Designing a binder for a greasy groove edged with charge on a DUF2974 domain

The target is a DUF2974 domain-containing protein from Campylobacter, and the binder is a three-helix miniprotein of 75 residues. The site poses a mixed problem. Its center is oily, built from helix and strand side chains that prefer to be buried away from water. Around that center lie lysines, a polar loop, and a glycine-rich loop whose exposed backbone wants hydrogen-bonding partners. A good binder has to cover the oil without stranding a charge there, and still answer the polar groups at the rim. Structures and outcomes alike are computed here, so experiments could show different binding.

Target sequence: MLKNYIEKIIYDMPNFYRSELHKKCLNSDYKNSLIISFSFIKEAFSLYKYIDNFDVLYFSCESNVYYLSNVEAINSFMDMIIKEHNYTNVILVGTSKGGFASCLYGILLAKRLKDINFNALSFSGRGGVIVSGE
Starting binder sequence: PPLTLDDAADEILEALRRPDRVERIEAIFDELRAGGGDEPPVDLGPAEDDDDRRRQVQRQIELGHERMERARARR

Predicted complex (target, then binder):
């Protein structure tokens, strides 16, 4: 069936967080791009069925934490994933309060990784922040 | 002058030390949005149902990818 061969990597995360990398990309045009999707419900990933044909790093977090617990550790984790898998473009997405997280980590990652292009999109929130390498 | 991304990151790291950190960080985002950039702000129009919202999200992600590839090609 069509869903065969989707690799999923489940990470051991600090309390309050869950994260999984779903290697969903089958299109060579998108192979170098990573989508990072943020939710505020720990047990459910945001936009889970809404993103096709890209590798996706899903995050979830307890809503009262606002992704502000262990910011440096979470930032370093995403840095490691981007480097390990050789992504050159990163698109961070989130709905509602997840949009806060996408803007936060987009800006922090852009400072650390100057040769990577970042774009932070916020749906149903205050709007996205355009973060680009140039 | 407009707030740079590097300056915004430094301000965010300082704001994390404050009890009003969420409000301060959101103000930094608002400053970045007001300053504009080379790319227009992304906004989704109204959606008629969940399938329509799914297509809008996928389209915005694909457009973001294309913009970043064009920017890289110009270097």

In the starting model, binder helix 1 sets Ile12 and Leu13 against the target's Ile107 and Leu108, while Asp6 and Asp10 pair with the target's Lys114 and Lys111. Helix 2 places Phe29 among the target's Phe100, Cys103, Leu104 and Ile107. The loop after it runs beside the target's strands, and helix 3 covers the region from Tyr30 to Asn117. Each design below is compared with the current lead, which at first is this starting binder.

The first design carries p.Gln58Asn, on binder helix 3. Gln58 only grazes the target's Asp52 and Phe54. With the swap, predicted binding is stronger, and this design becomes the current lead. Asn58 hydrogen-bonds to the backbone of the target's Tyr50 and Asp52 and to the Asp52 side chain. The shorter amide probably suits this polar loop better.

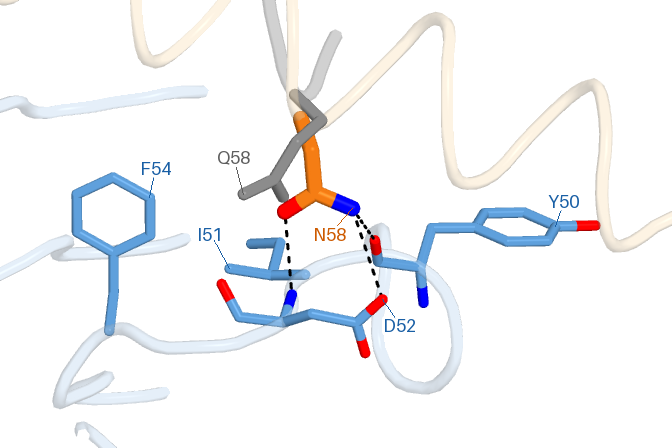
p.Gln58Asn beside target residues Tyr50, Ile51, Asp52 and Phe54, with the old side chain in gray, the new one in orange and the target in blue. Each close-up shows one of several predicted models, with close polar atoms joined by dashes; some don't hold up in repeat predictions, and the text doesn't count them.

The next design makes one swap on helix 1, p.Ile12Lys. Ile12 rests against the target's Ile107 and Leu108. The change is predicted to impair binding severely, so the lead stays. The model gives Lys12 no reliable placement against the target, which fits the idea that a charged side chain is a poor match for an oily patch.

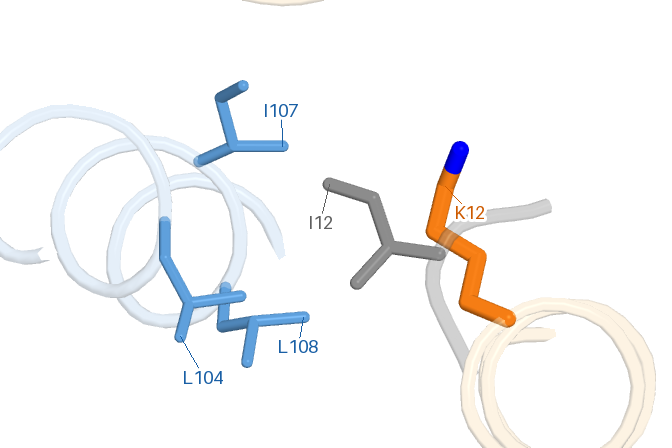
p.Ile12Lys near target residues Leu104, Ile107 and Leu108, with the variant laid onto the earlier design's pose.

Three swaps come together next: p.Leu16Phe, p.Val42Gln and p.Gly64Leu. Leu16 touches the target's Val71. Val42, in the loop, pairs backbone to backbone with the target's Ser122 and Ser124 and covers Phe123, while the backbone of Gly64 hydrogen-bonds to the target's Asn119. Together the swaps are expected to reduce affinity greatly, and the lead is kept. Phe16 reaches Leu68 as well as Val71, and Leu64 meets Ile91, Asn119 and Leu121, but Gln42 now sits on Gly127. The lost backbone bonds may matter, though no single swap can be blamed.

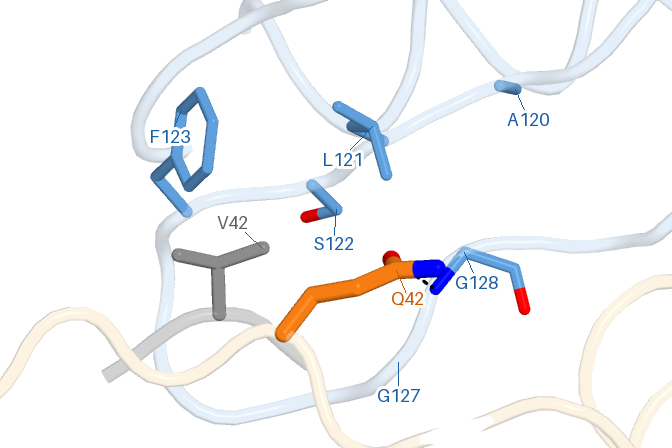
p.Val42Gln near target residues Ala120, Leu121, Ser122, Phe123, Gly127 and Gly128.

Another trio follows: p.Asp6Ser, p.Ala8Gly and p.Leu32Ile. Asp6 forms a salt bridge with the target's Lys114, Ala8 lies near Ile107 without much contact, and Leu32 covers Ile107 and Val129. Predicted binding is weaker, and the design is set aside. Ser6 hydrogen-bonds to Lys111 instead, Gly8 stays near Ile107, and Ile32 keeps Ile107 but loses Val129. Serine carries no charge to pair with a lysine, which may contribute, but the three effects cannot be separated.

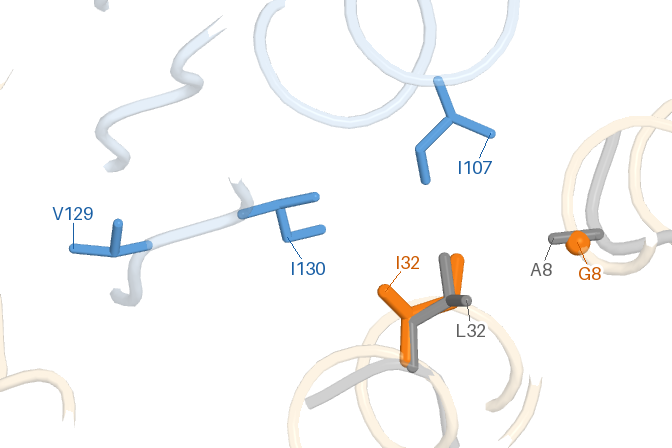
p.Leu32Ile and p.Ala8Gly near target residues Ile107, Val129 and Ile130.

The loop is tested alone with p.Pro40Asp. Pro40 comes only loosely near the target's Gly127. This single swap is expected to reduce affinity by a large margin, so the lead is unchanged. Asp40 makes little contact of its own, near Gly127 and Gly128. Elsewhere, Arg33 loses its bond to the Gly128 backbone and Gly37 its backbone pairing with the target's Ile130. A shifted loop is possible, but the contacts do not fully explain so large a drop.

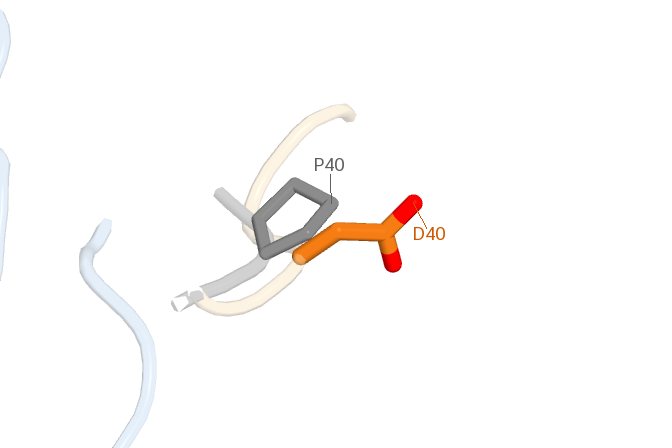
p.Pro40Asp in the binder loop, where no target residue is close enough to be drawn.

The following design combines p.Asp50Val, p.Arg54Gln and p.Asn58Gly on helix 3. Asp50 forms a salt bridge with the target's Lys49 and hydrogen-bonds to Tyr50. Arg54 pairs with Asp52 and bonds to the backbone of Lys49, and Asn58 holds the polar loop as before. Predicted binding is far weaker, and the lead remains. Val50 has no steady partner, Gln54 turns to the Leu47 backbone and to Tyr48, and Gly58 merely nears Lys49. Losing both charge pairs is a likely factor, though the shares are unknown.

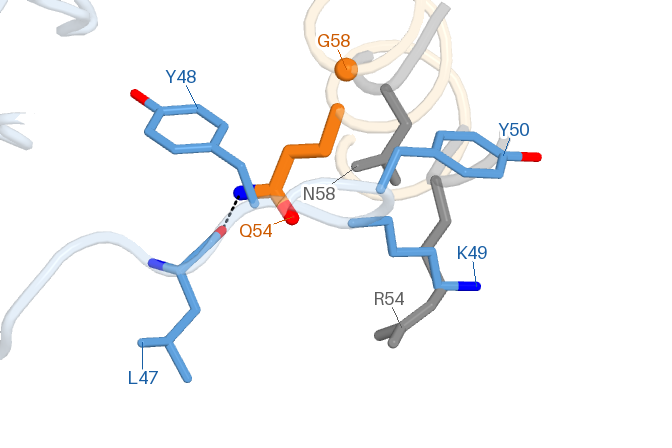
p.Arg54Gln and p.Asn58Gly near target residues Leu47, Tyr48, Lys49 and Tyr50, with the old binder laid onto the new pose.

Helix 3 changes again through p.Asp50Leu, p.Val57Leu and p.Met68Ser. Asp50 has the partners just described, Val57 touches the target's Leu47 and Tyr50, and Met68 spreads over Asn89, Ile91, Asn117, Phe118 and Asn119. This combination is predicted to impair binding heavily, and it is not carried forward. Leu50 still covers Tyr50 but cannot pair with Lys49. Leu57 reaches Leu47, Ile51 and Val93, while Ser68 keeps only Asn89 and Asn117. The smaller side chain at 68 plausibly leaves surface uncovered, but the swaps are not isolated.

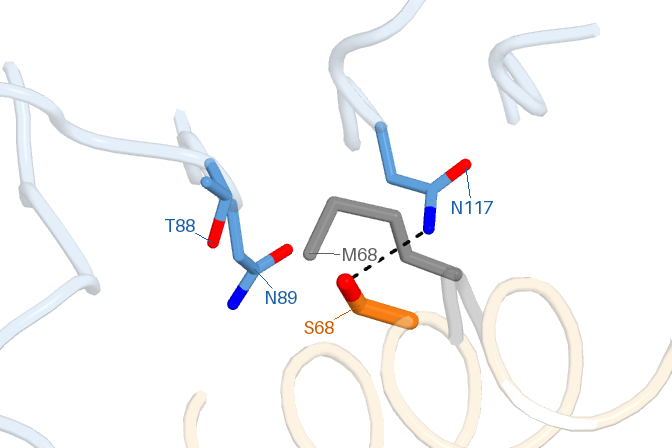
p.Met68Ser near target residues Thr88, Asn89 and Asn117, with the old binder laid onto the new pose.

On helix 1, p.Ala8Pro is tried by itself. Ala8 sits close to the target's Ile107 but contributes little contact. The swap is expected to reduce affinity drastically, and the lead holds. Pro8 has no dependable modelled position at the target. Proline often disturbs helices, which could be the cause.

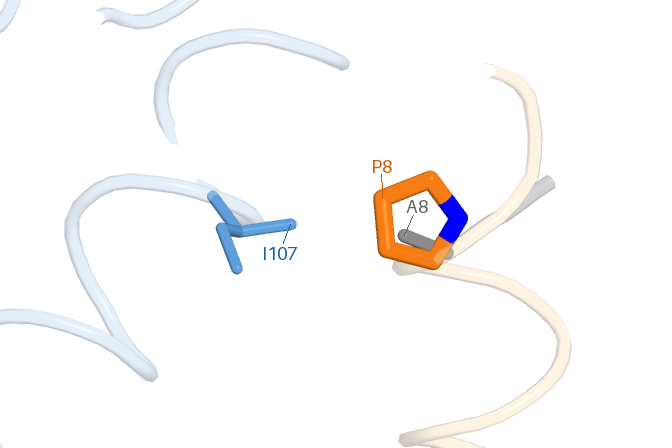
p.Ala8Pro near target residue Ile107.

A single hydroxyl is added by p.Phe29Tyr on helix 2. Phe29 nestles among the target's Phe100, Cys103, Leu104 and Ile107. Predicted binding is weaker, so Phe29 stays in the lead. Tyr29 keeps those neighbors, adds Gly127, and even hydrogen-bonds to the backbone of Phe100 and Leu104. Perhaps placing a polar group in this oily pocket costs more than the new bonds return.

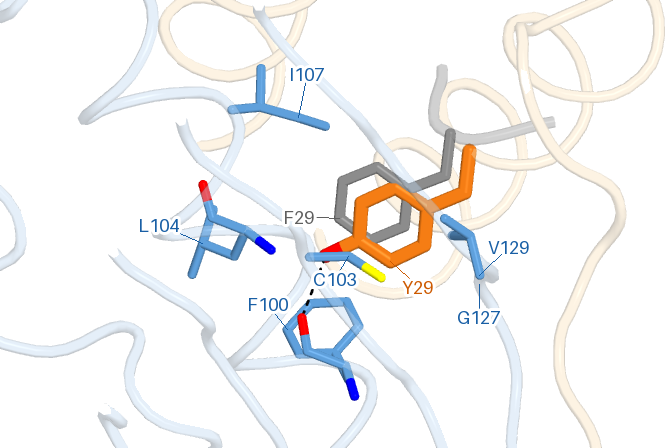
p.Phe29Tyr near target residues Phe100, Cys103, Leu104, Ile107, Gly127 and Val129.

Loop position 42 returns, now alone, as p.Val42Ala. Val42 pairs through its backbone with the target's Ser122 and Ser124 and covers Phe123. The trimmed side chain is predicted to impair binding, and the design is dropped. Ala42 still meets Phe123, but the backbone pairing is gone. A smaller side chain may anchor this stretch less firmly.

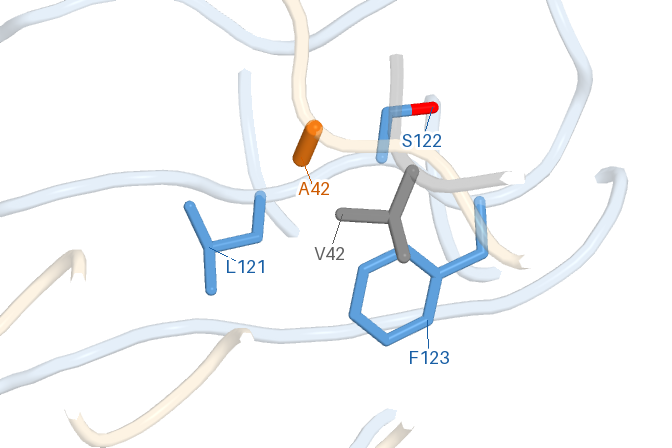
p.Val42Ala near target residues Leu121, Ser122 and Phe123.

Three swaps on two helices come next: p.Leu13Gln, p.Glu26Ile and p.Arg33Lys. Leu13 lies on the target's Leu108. Glu26 contacts Phe100 and forms a salt bridge with Arg126, and Arg33 hydrogen-bonds to the backbone of Gly127 and Gly128 despite the like charge of Arg126 nearby. Together they are expected to reduce affinity, and the lead stands. Gln13 and Ile26 keep their neighbors, but the salt bridge disappears, and Lys33 only hovers near the glycines. The missing charge pair is one plausible cause among several.

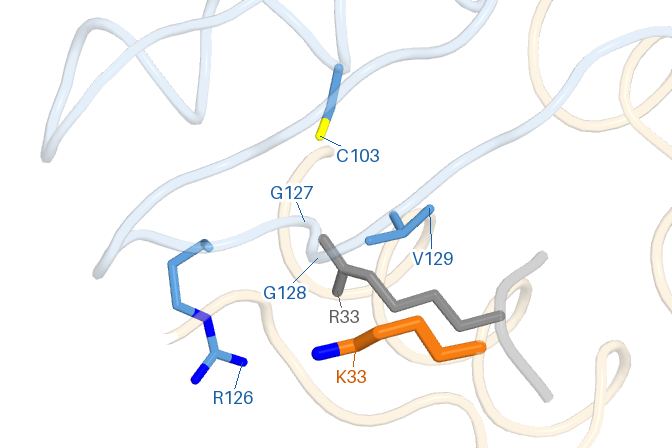
p.Arg33Lys near target residues Cys103, Arg126, Gly127, Gly128 and Val129.

The next design joins p.Pro41Asp, p.Val42Ile and p.Asp50Arg. Pro41 covers the target's Gly127, Val42 has its backbone pairing and Phe123, and Asp50 has Lys49 and Tyr50. Predicted binding is weaker, and nothing is carried forward. Asp41 finds no steady partner, Ile42 drifts toward Gly127, Gly128 and Val129, and Arg50 keeps Tyr50 only. Arginine beside Lys49 puts like charges together, a possible penalty, but its share is unclear.

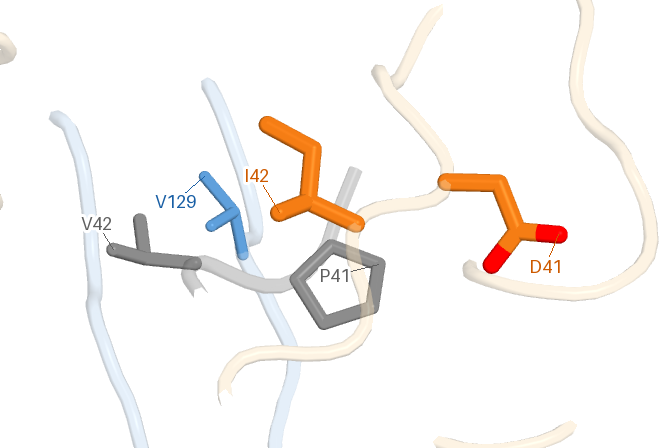
p.Val42Ile and p.Pro41Asp near target residue Val129, with the old binder laid onto the new pose.

Helix 1 is then altered by p.Leu16Arg alone. Leu16 rests on the target's Val71. The swap is predicted to impair binding, leaving the lead as it was. Arg16 only skims Val71 and Glu72. A charged side chain seems a weaker partner for valine than leucine is.

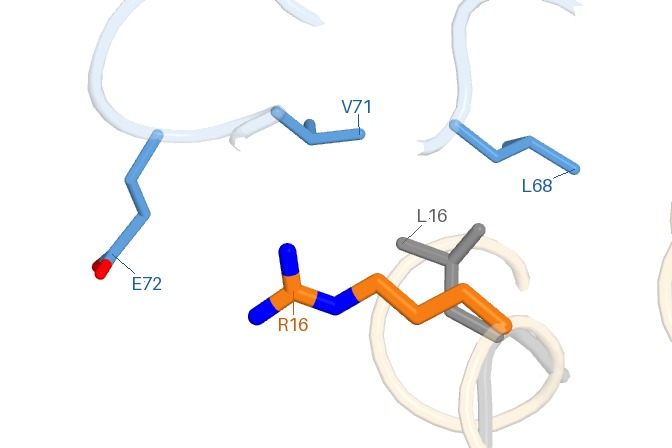
p.Leu16Arg near target residues Leu68, Val71 and Glu72.

Another design brings p.Glu26Asp, p.Asp38Met and p.His65Leu. Glu26 contacts the target's Phe100 and pairs with Arg126. Asp38 lies loosely near Gly128 and Ile130, and His65 touches Tyr30, Asn89 and Ile91 and hydrogen-bonds to Ser33. With all three, predicted binding is stronger, and this design becomes the current lead. Asp26 retains the salt bridge, Met38 covers Cys103, Gly127, Gly128 and Ile130, and Leu65 gives up Ser33 but meets Tyr30, Phe54 and Ile91. Added oily contact is a reasonable explanation, though the gain belongs to the set.

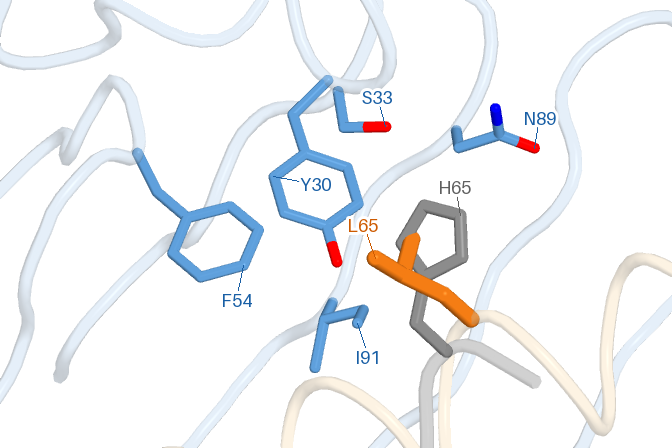
p.His65Leu near target residues Tyr30, Ser33, Phe54, Asn89 and Ile91.

From this lead, p.Pro40Asp returns with p.Val57Ile and p.Glu69Arg. Pro40 is loosely near the target's Gly128 and Val129, Val57 touches Leu47 and Tyr50, and Glu69 has no steady partner. The trio is expected to reduce affinity, and the lead is kept. Asp40 remains near Val129, Ile57 has the same neighbors as valine, and Arg69 only approaches Asp29 and Tyr30. These contacts do not explain the loss.

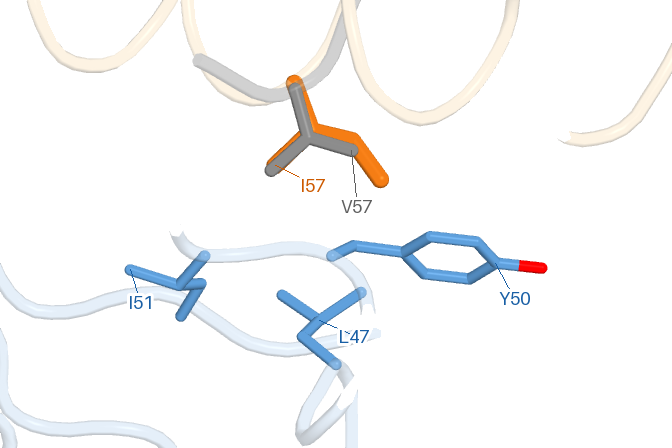
p.Val57Ile near target residues Leu47, Tyr50 and Ile51.

Next come p.Ala8Phe, p.Met68Tyr and p.Arg72Ile. Ala8 is near the target's Ile107, Met68 has its broad contact from Asn89 to Asn119, and Arg72 hydrogen-bonds to Asn89. Predicted binding is much weaker, so the lead survives. Phe8 gains little at Ile107, Tyr68 keeps only Asn117, and Ile72 has no steady partner. Isoleucine cannot replace arginine's side-chain hydrogen bond, which may be part of the loss, but the swaps remain entangled.

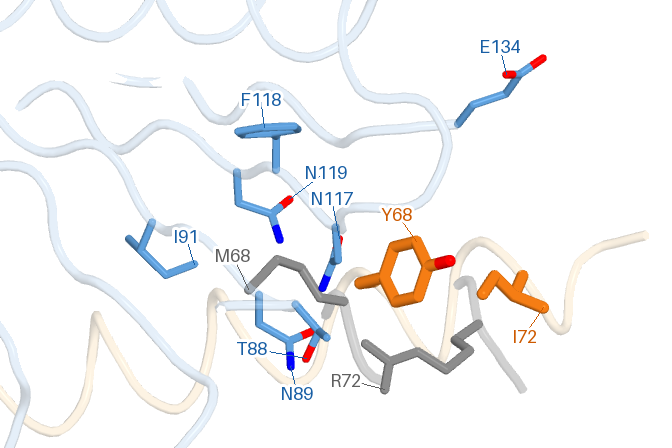
p.Met68Tyr and p.Arg72Ile near target residues Thr88, Asn89, Ile91, Asn117, Phe118, Asn119 and Glu134.

A further design has p.Ala9Asn, p.Phe29Leu and p.Gly37Ala. Ala9 touches the target's Ile107 and Lys111, Phe29 fills its pocket and reaches Gly127, and Gly37 passes near Val129 and Ile130. The set is predicted to impair binding and is not adopted. Asn9 bonds to the Ile107 backbone and still touches Lys111, and Ala37 sits much as glycine did, but Leu29 keeps only Phe100 and Cys103. Losing the aromatic ring probably leaves the pocket less filled, though the other swaps may also matter.

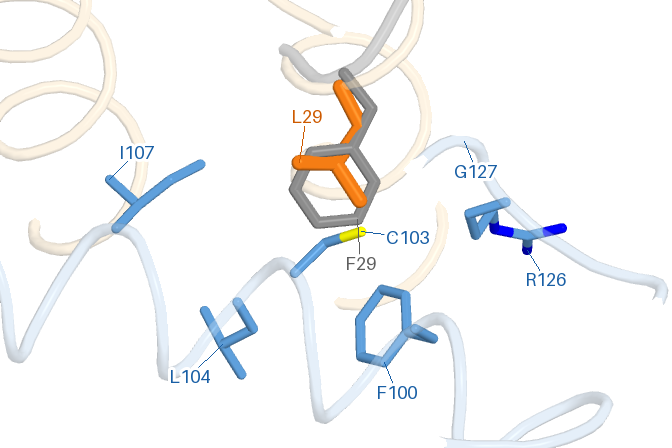
p.Phe29Leu near target residues Phe100, Cys103, Leu104, Ile107, Arg126 and Gly127.

The next set is p.Val22His, p.Glu39Arg and p.Leu44Ala. Val22 contacts the target's Tyr66 and Phe100, Glu39 pairs by backbone with Val129, and Leu44 covers Phe123. Predicted binding is weaker, and the lead is not replaced. His22 keeps its neighbors and adds Leu68, and Arg39 keeps the backbone pairing and also lies against Val129, but Ala44 has no steady partner. The shorter side chain at 44 may expose Phe123, although this cannot be isolated.

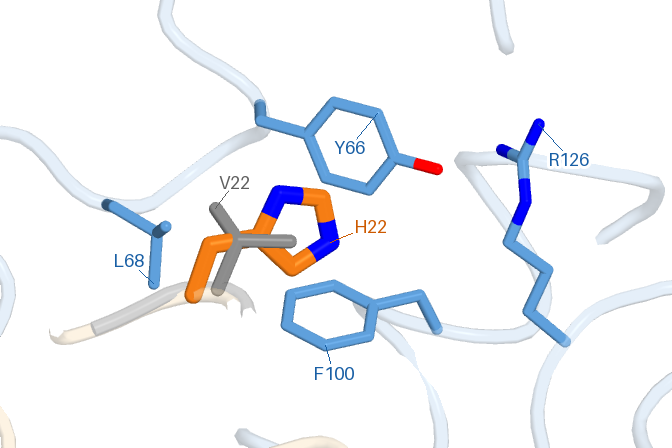
p.Val22His near target residues Tyr66, Leu68, Phe100 and Arg126.

The best design overall is therefore the one that combines Asn58 with Asp26, Met38 and Leu65. Its predicted binding is far stronger than that of the starting binder.

Best binder sequence: PPLTLDDAADEILEALRRPDRVERIDAIFDELRAGGGMEPPVDLGPAEDDDDRRRQVNRQIELGLERMERARARR

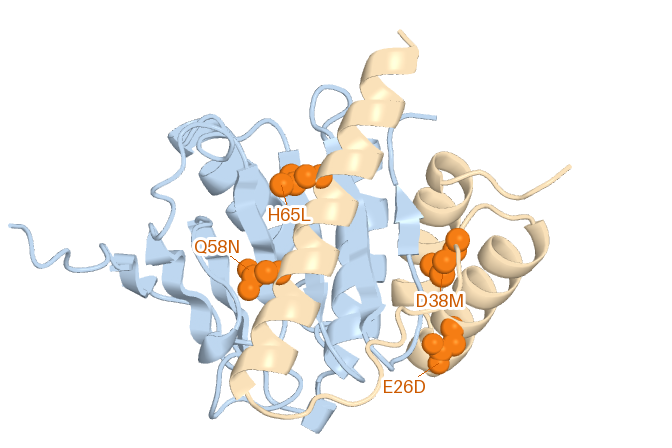
The whole complex of the best design, target in pale blue and binder in pale orange, with the side chains that differ from the start shown as orange spheres.

What does this target want from a binder? The predictions favor an oily core facing the target's Phe100, Cys103, Leu104, Ile107 and Leu108. Position 12 should stay greasy, since lysine alone is strongly disfavored. Position 29 favors phenylalanine: tyrosine alone is weaker, and leucine is weaker in company. Position 16 favors leucine over arginine at Val71.

Around that core, the predictions favor matched polar partners. Asn58 suits the loop at Tyr50 and Asp52. An acid at position 50 facing Lys49 looks useful, since valine, leucine and arginine all appear in weaker designs, though always alongside other swaps. Acids at 6 and 10 near Lys114 and Lys111, and at 26 near Arg126, fit the same logic with less direct evidence.

In the loop, Val42 is favored over alanine, and Pro40 over aspartate even though it touches little. Met38 and Leu65 arrive in a stronger design, but their separate worth is untested. Met68 seems to value its broad reach, as serine and tyrosine both accompany large predicted losses. Things to avoid are charge in the oily center, proline at position 8, and trimming side chains that cover the target's surface. A new hydrogen bond is no guarantee either, as Tyr29 shows.